# A helical minibinder against an NlpC/P60 domain, step by step

Target, an NlpC/P60 domain-containing protein from Morganella: MTLKNSRVCAVSEDDFIASVIGKPWVNRAADMAQMDCWGLIVLYQRHVCGRNIHIPSGYGAGAEFAGCFDEIMPYWTEVSLPSDGVMVAGYYGDHPVHVGIVVGDKVLHSRGENGCVTLDRLITLKRLYTRIEYYEYSGN

Starting binder, 68 residues: DLKAFEKAFDGLDKKDQKKVVKNMKKIKKKGDKIIKNAPKKERDEFYFKMSQMNMKMLDVLEKYDDKQ

Computed backbone of the complex, before any changes:
């Protein structure tokens, strides 16, 4: 018998945001006290959407970002509009470098080294990248 | 030093601030030419680290957009 003790506790988006704002960025972390940009996506999907998404196999061991991103892409479907809950990915050319969650006209994201979780305007965040793409979780 | 950069940026007039924001994209394209022959894994890591550095400018860019 496999012991199953994973918690799937759906909370409101507003409550989730309140819980994570200001939490420190920690590379390859995915817990409510600290997380990196992908870890925040995992937490959002778990706590707001009520689903446990595919985790890249090397994530906890510090595998490089783009390799992890390539591994997750079969589980995500590109969409054309930044509706609430959509994952936004920032690219330098063909190189994915950052992810966040669309919330209205803003993005909830764990910024990066020496930063924390913030809400920043999508129009402002776009200035950091040569292009952006939007994705919805589709599973498999 | 981020604080030194923010002070210098805030001292620029609006025209020069706009030019700095626009030139961030050009710098990324120059990176493409410099490392194009490196293996994909090395190029990916280079851009990830560049993104980490550029994220430090986000507060400056928010101030710029607040002036809209």
């Amino acid at each position: 018998m496999t012991l199953k003790n994973s918690r799937v506790c759906a909370v409101s988006e507003d409550d989730f945001i309140a819980s994570v704002i200001g939490k420190p960025w920690v590379n390859r972390a995915a817990d409510m006290a600290q997380m990196d940009c992908w870890g925040l996506i995992v937490l959002y999907q778990r706590h707001v959407c009520g689903r446990n998404i595919h985790i890249p196999s090397g994530y906890g061991a510090g595998a490089e970002f783009a390799g992890c991103f390539d591994e997750i892409m079969p589980y995500w479907t590109e969409v054309s509009l930044p509706s609430d809950g959509v994952m936004v990915a920032g690219y330098y050319g063909d190189h994915p470098v950052h992810v966040g969650i669309v919330v209205g006209d803003k993005v909830l994201h764990s910024r990066g080294e020496n930063g924390c979780v913030t809400l920043d305007r999508l129009i402002t965040l776009k200035r950091l990248y040569t292009r952006i793409e939007y994705y919805e979780y589709s599973g498999n | 030093d981020l604080k030194a950069f923010e002070k210098a940026f805030d001292g620029l007039d609006k025209k020069d601030q706009k030019k700095v924001v626009k030139n961030m994209k050009k710098i990324k394209k120059k990176g493409d030419k410099i490392i194009k022959n490196a293996p994909k894994k090395e190029r990916d890591e280079f851009y990830f680290k560049m993104s980490q550095m550029n994220m430090k400018m986000l507060d400056v860019l928010e101030k710029y957009d607040d002036k809209q």

NlpC/P60 domains are typically enzymes that cut bacterial cell-wall peptides. Every structure and every outcome below is computed, not measured in a laboratory.

## The site

The target offers a mixed surface. Nonpolar and aromatic residues (W25, Y92, V97, L125, L128) sit among three arginines (R111, R121, R127) and two acids (E64, D120). The binder meets it mostly with helix 3, helped by helix 2. Each step makes three swaps at once in the best design so far, the incumbent, so credit or blame is usually shared.

## Along helices 2 and 3

What happens with K40R, Y47K and D59N, all on helix 3? In the starting design, K40 pairs with the target's D70, Y47 packs against target Y92 and H95, and D59 forms a salt bridge with target R111. The trio is predicted to bind far worse, and the incumbent stays. The model can't place this variant reliably, so new contacts can't be read. Losing an aromatic at 47 and a charge at 59 probably hurts.

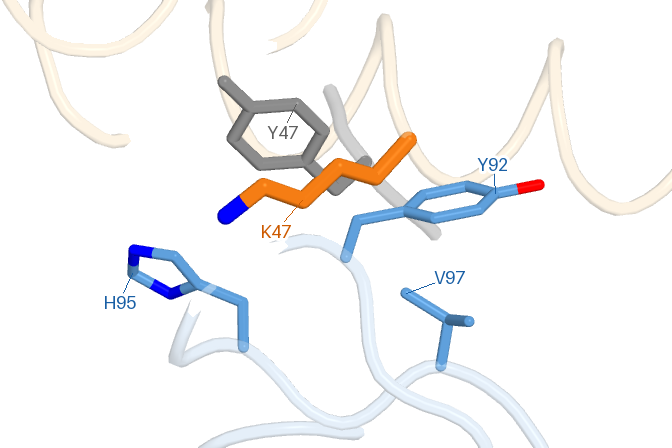
Y47K, with the old side chain gray, the new one orange and the target's Y92, H95 and V97 blue. Here and below, any dashes link polar atoms that lie close in one sampled model; the text counts only contacts that most of the models share.

Now try K25Q on helix 2 with E45K and F46A on helix 3. K25 packs on target T130, E45 sits near target E64 with the same charge, and F46 touches nothing steadily. Does the interface gain? The trio is predicted to bind far more tightly, and all three swaps carry forward. Q25 only grazes target R127 and Y129, while K45 and A46 make no steady contact. Nearby, D32 now packs on target Y92. Relief of the E45–E64 repulsion may contribute.

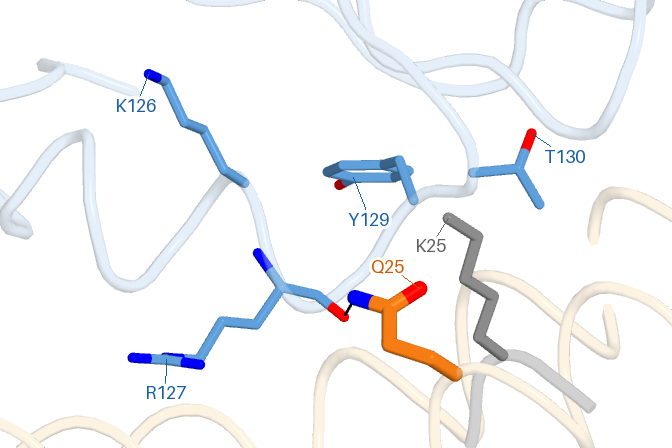
K25Q beside the target's K126, R127, Y129 and T130.

## The far end of helix 3

How would M50R, L61F and D66N fare? M50 packs on target Y92, L61 on target R127, and D66 makes a salt bridge with target R121. Together they are predicted to be highly damaging, so the incumbent is unchanged. R50 still packs on Y92, and F61 even adds target L128, but N66 keeps only a hydrogen bond to R121. The lost charge is a likely part of the cost.

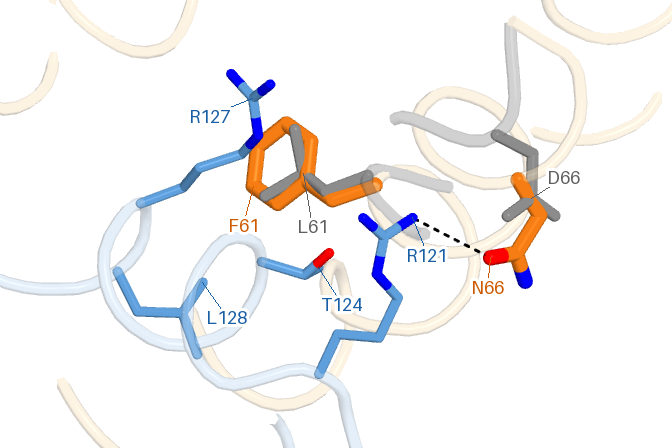
L61F and D66N near the target's R121, T124, R127 and L128.

What if this end turns greasier, with L61M, E62L and D65F? L61 packs on target R127. E62 bonds with target R121 and T124, though it lies near the like-charged D120, and D65 bridges to target R127. Predicted affinity is far lower, and the swaps are dropped. M61 moves to T124, L62 only brushes R111 and D120, and F65 finds no steady partner. Nonpolar side chains probably can't replace the polar bonds lost here.

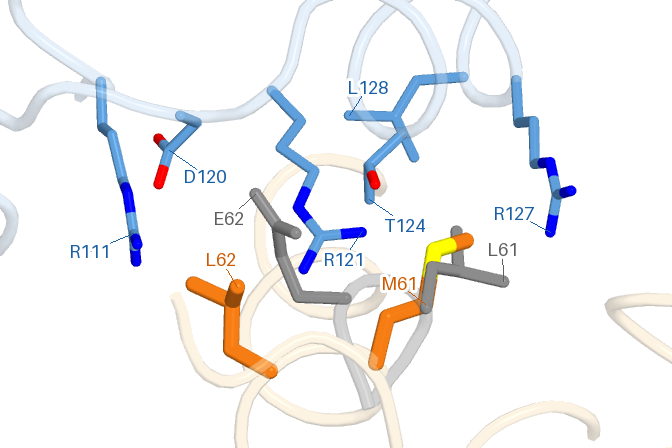
E62L and L61M among the target's R111, D120, R121, T124, R127 and L128.

Can K28R, D59S and L61K work? K28, on helix 2, packs on target Y92, L128 and Y129 and hydrogen-bonds to the backbone of R127. D59 pairs with target R111, and L61 packs on target R127. The answer is computed to be strongly unfavorable, and the incumbent holds. With no dependable placement, the new contacts are unknown. One plausible problem is K61, a positive charge brought to an arginine.

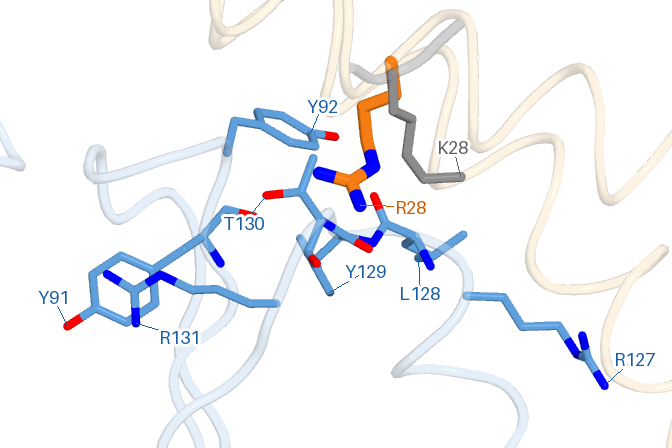
K28R, laid onto the earlier design's pose, near the target's Y92, R127, L128, Y129 and T130.

Are gentler changes safer? L58F, D59N and E62D test this. L58 packs on target R111, D120, T124, L125 and L128; D59 pairs with R111; E62 bonds with R121 and T124. The set is predicted to bind much more weakly and is not kept. F58 retains every L58 contact, and D62 retains its salt bridge with R121, but N59 has only a hydrogen bond to R111. Loss of that charge pairing is a reasonable suspect.

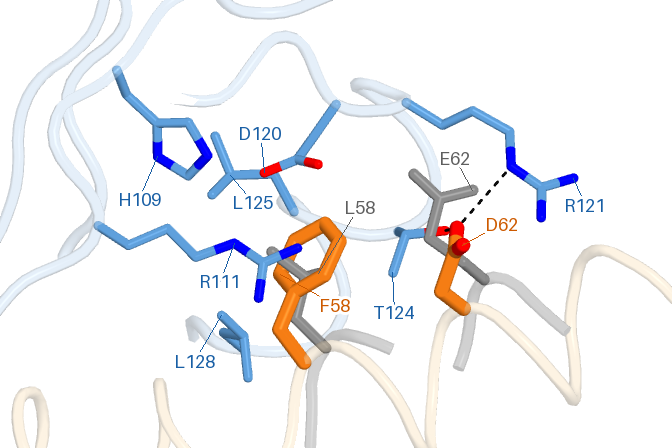
L58F and E62D near the target's R111, D120, R121, T124, L125 and L128.

## The Y92 face

Would K28A, K41Y and N54K suit the area around target Y92? K28 packs there and on L128 and Y129, K41 grazes target E64, and N54 hydrogen-bonds to Y92. Predicted affinity drops sharply, leaving the incumbent in place. K54 gains packing on Y92 and L128, yet A28 and Y41 hold nothing steadily. Alanine is probably too small to replace the packing at 28.

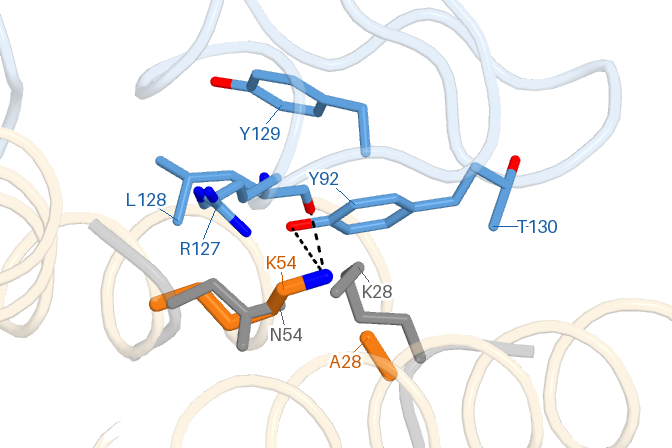
N54K and K28A near the target's Y92, R127, L128, Y129 and T130.

Does more aromatic bulk help, as in M50F and L58W, combined with D59A? M50 packs on target Y92, L58 covers the patch from R111 to L128, and D59 pairs with R111. This combination is predicted to be severely damaging and goes no further. Its modelled position is too uncertain to interpret, but A59 certainly has no charge to offer R111, which may matter.

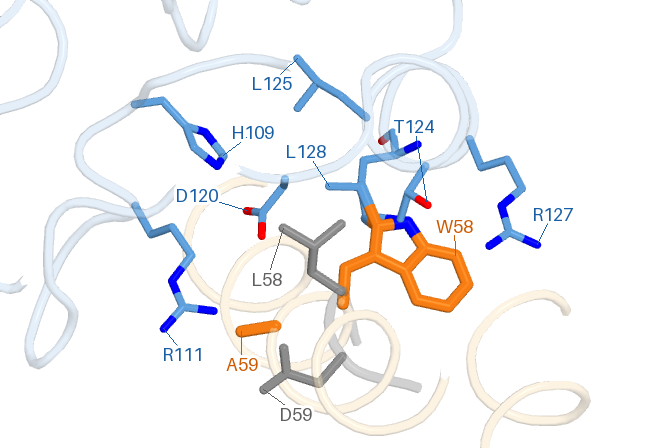
L58W and D59A among the target's R111, D120, T124, L125 and L128.

Consider S51A, L61I and E62K. S51 packs on target Y92 and V97, L61 on R127, and E62 bonds with R121 and T124. Is the trio tolerated? No: it is predicted to bind far worse, and the incumbent remains. A51 keeps both contacts and I61 shifts to T124. K62 pairs with target D120 but now sits near R111, where like charges likely repel.

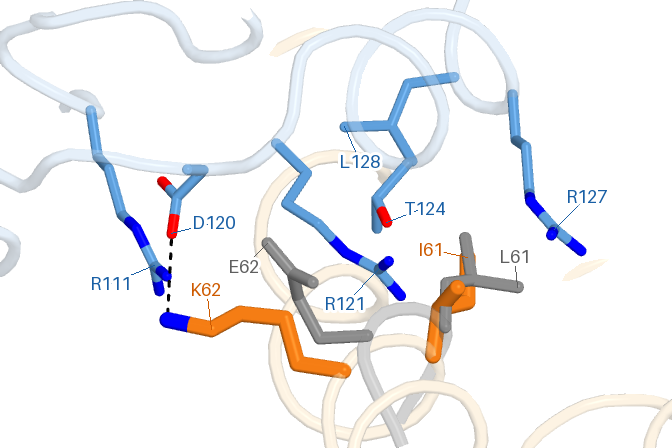
E62K and L61I near the target's R111, D120, R121, T124 and R127.

What do F48Y, M50L and N54Y do? F48 packs on target W25, M50 on target Y92, and N54 hydrogen-bonds to Y92. The result is computed to be very unfavorable, so none is adopted. The model settles on no reliable arrangement, and the contacts can't say which swap is responsible.

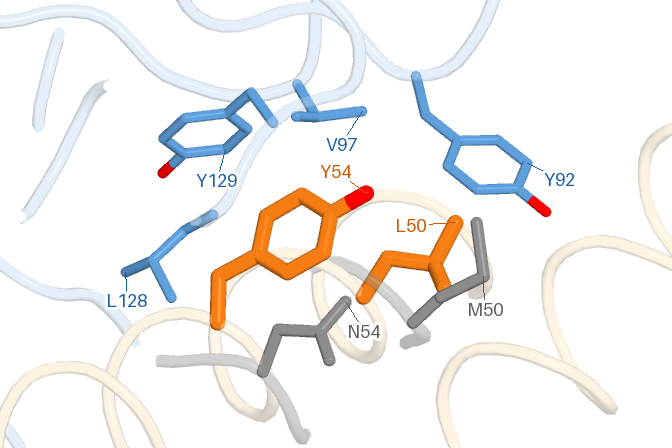
N54Y and M50L near the target's Y92, V97, L128 and Y129.

Next come D32N on helix 2, and S51D and Y64W on helix 3. D32 packs on target Y92, S51 on Y92 and V97, and Y64 on R127. Is the extra acid at 51 useful? The trio is predicted to bind far more weakly, and the incumbent stands. N32 still packs on Y92, and D51 even gains a hydrogen bond to target Y129, while W64 only skims R127. These contacts don't account for so large a loss.

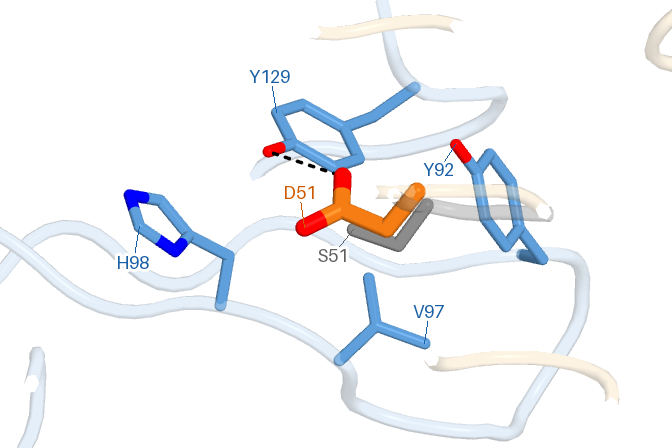
S51D near the target's Y92, V97, H98 and Y129.

## Facing the target's arginines

Can F48L, Y64Q and D65Y improve matters? F48 packs on target W25, Y64 on target R127, and D65 bridges to R127 and hydrogen-bonds to T124. Predicted binding becomes far worse, and all three are left behind. L48 loses W25, and Q64 gains a hydrogen bond to R127. Y65 packs on R121 and I123 but can't restore the missing negative charge, a probable cost.

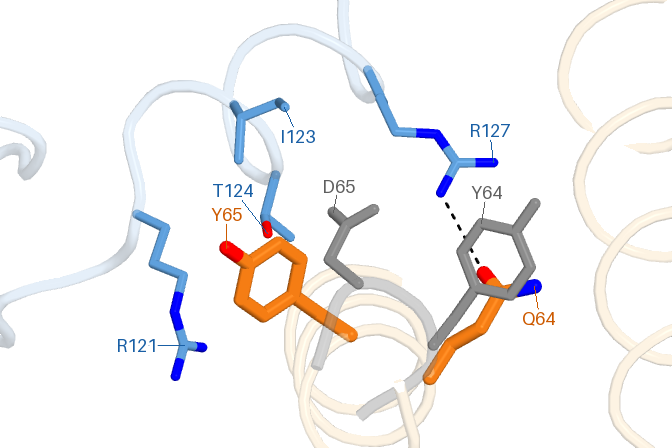
D65Y and Y64Q near the target's R121, I123, T124 and R127.

What about D44M, E62R and D65L? D44 hydrogen-bonds to target H95 and to the backbone of F65 and A66, despite lying near E64. E62 and D65 engage R121 and R127. The trio is predicted to be highly damaging, and the incumbent persists. The whole pose shifts: M44 retains only H95, R62 pairs with D120 but sits near R111, and L65 barely reaches R121. Swapping acids for a positive and two nonpolar side chains likely suits this arginine-rich area poorly.

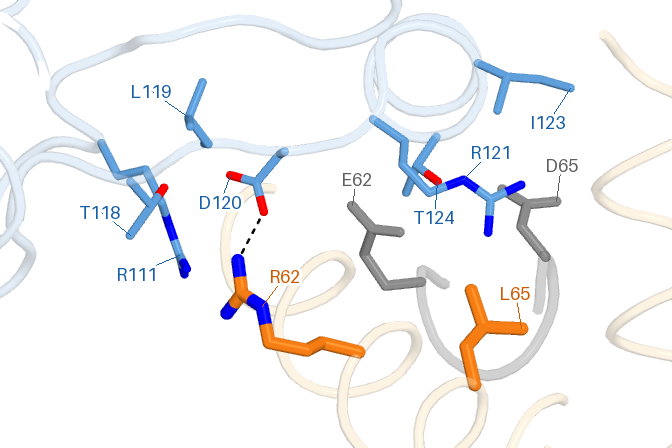
E62R and D65L near the target's R111, D120, R121, I123 and T124.

Would Q25L, D44T and L58I do better? Q25 lightly touches target R127 and Y129, D44 bonds with H95, and L58 packs from R111 across to L128. Predicted affinity is far lower, so the incumbent is retained. No trustworthy pose emerges, and the contacts leave the cause open.

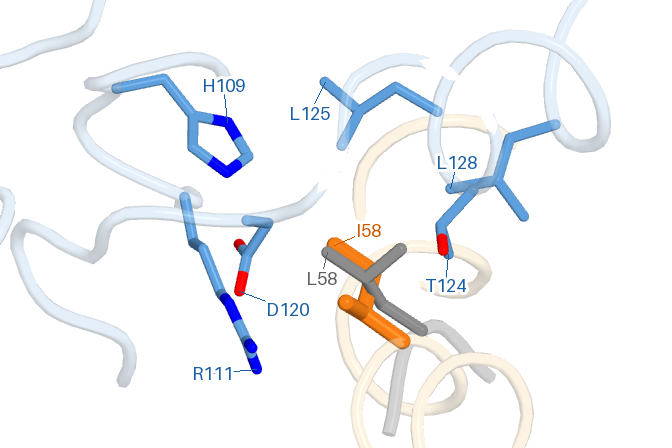
L58I near the target's H109, R111, D120, T124, L125 and L128.

## Helix 2 meets the middle of helix 3

Take K28V, M50L and E62Q. K28 packs on target Y92, L128 and Y129 and bonds to the backbone of R127; M50 packs on Y92; E62 pairs with R121 but crowds D120. Is this a fair trade? The trio is predicted to bind more tightly, and all three swaps enter the incumbent. V28 and L50 keep their packing. Q62 gives up the salt bridge, but hydrogen-bonds to D120 and to the backbone of R121. Removing the repulsion with D120 may help.

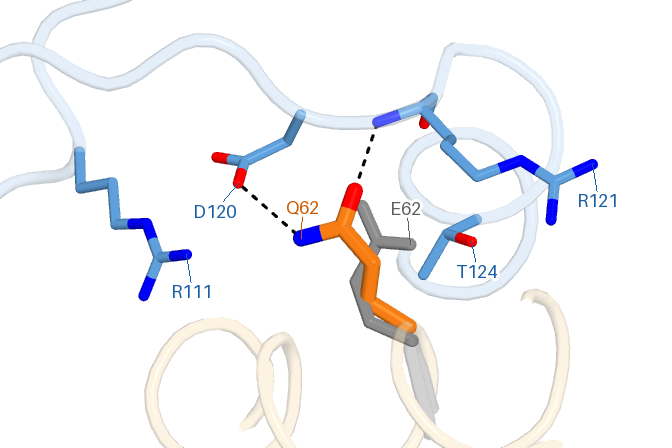
E62Q near the target's R111, D120, R121 and T124.

Now Q25H, L58S and Y64F: Q25 and Y64 only brush target R127, while L58 packs on R111, D120, T124 and L128. Does anything move? Predicted affinity is about the same, and the incumbent is kept. H25 packs on R127 and bonds to its backbone, F64 still just brushes it, and S58 touches its old partners only faintly. The gain at 25 may offset the loss of nonpolar bulk at 58.

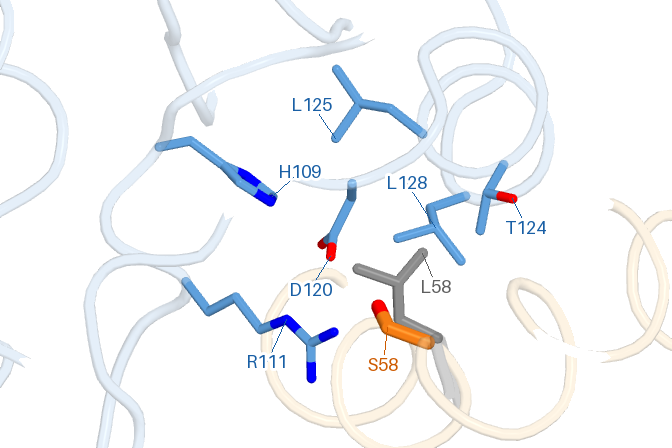
L58S near the target's H109, R111, D120, T124, L125 and L128.

Do aromatics suit the end of helix 3? L50M, D65W and D66Y replace a leucine packed on target Y92 and two acids, D65 bridging to R127 and D66 to R121. The set is predicted to bind far worse and is discarded. M50 stays on Y92, W65 packs on I123, and Y66 packs on R121. Both salt bridges vanish, a likely reason for the loss.

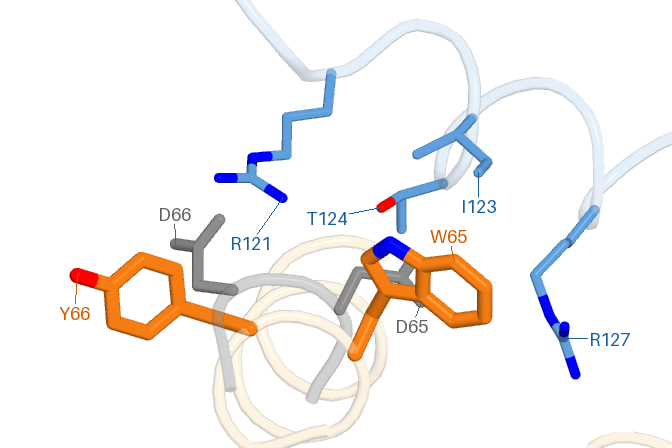
D65W and D66Y near the target's R121, I123, T124 and R127.

Finally, L2V on helix 1 joins M24F and I27A on helix 2. None of the old residues touches the target steadily. Can they matter? The trio is predicted to be advantageous, and all three swaps are adopted. F24 now packs on target L128, a sensible nonpolar match, and Q25 both packs on and hydrogen-bonds to R127. V2 and A27 remain without contact, so their share is unclear.

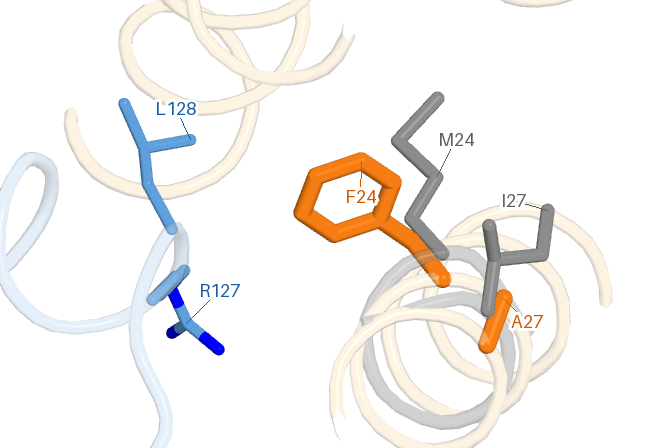
M24F and I27A near the target's R127 and L128.

This last incumbent is the overall best, predicted to bind far more tightly than the starting design, with a confidently modelled interface.

Final binder: DVKAFEKAFDGLDKKDQKKVVKNFQKAVKKGDKIIKNAPKKERDKAYFKLSQMNMKMLDVLQKYDDKQ

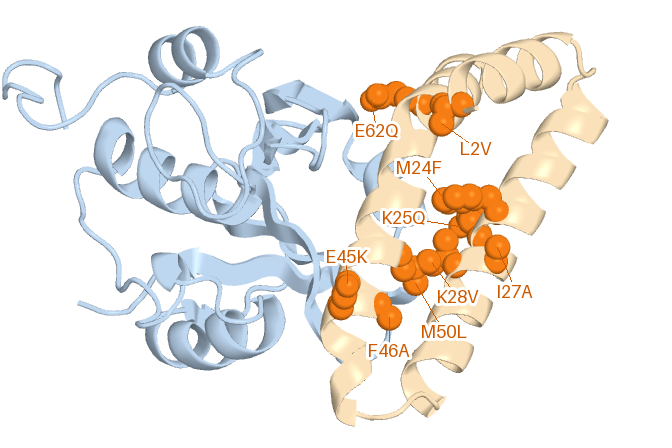
The whole final complex, target pale blue and binder pale orange, with side chains that differ from the start as orange spheres.

## What this target wants from a binder

The predictions favor acids at 59, 65 and 66, facing target R111, R127 and R121. Every replacement tried there accompanies a large predicted loss, though always alongside other swaps. Position 62, between R121 and D120, favors a neutral polar glutamine; leucine, aspartate, lysine and arginine all appear in losing sets.

Around target Y92 and L128, the best design uses nonpolar F24, V28 and L50, with aromatic Y47 on Y92 and F48 on W25. L50 also appears in one losing set, so its value depends on company or remains unproven. L58 and L61 supply further packing, but bigger is not better: F58 and W58 both sit in losing sets, while S58 comes out level in its own. D44 is worth keeping for target H95.

Avoid positive charge near the arginines, and avoid trading the acids that face them for greasy or aromatic side chains. Since swaps came in threes, these remain leanings to test one at a time.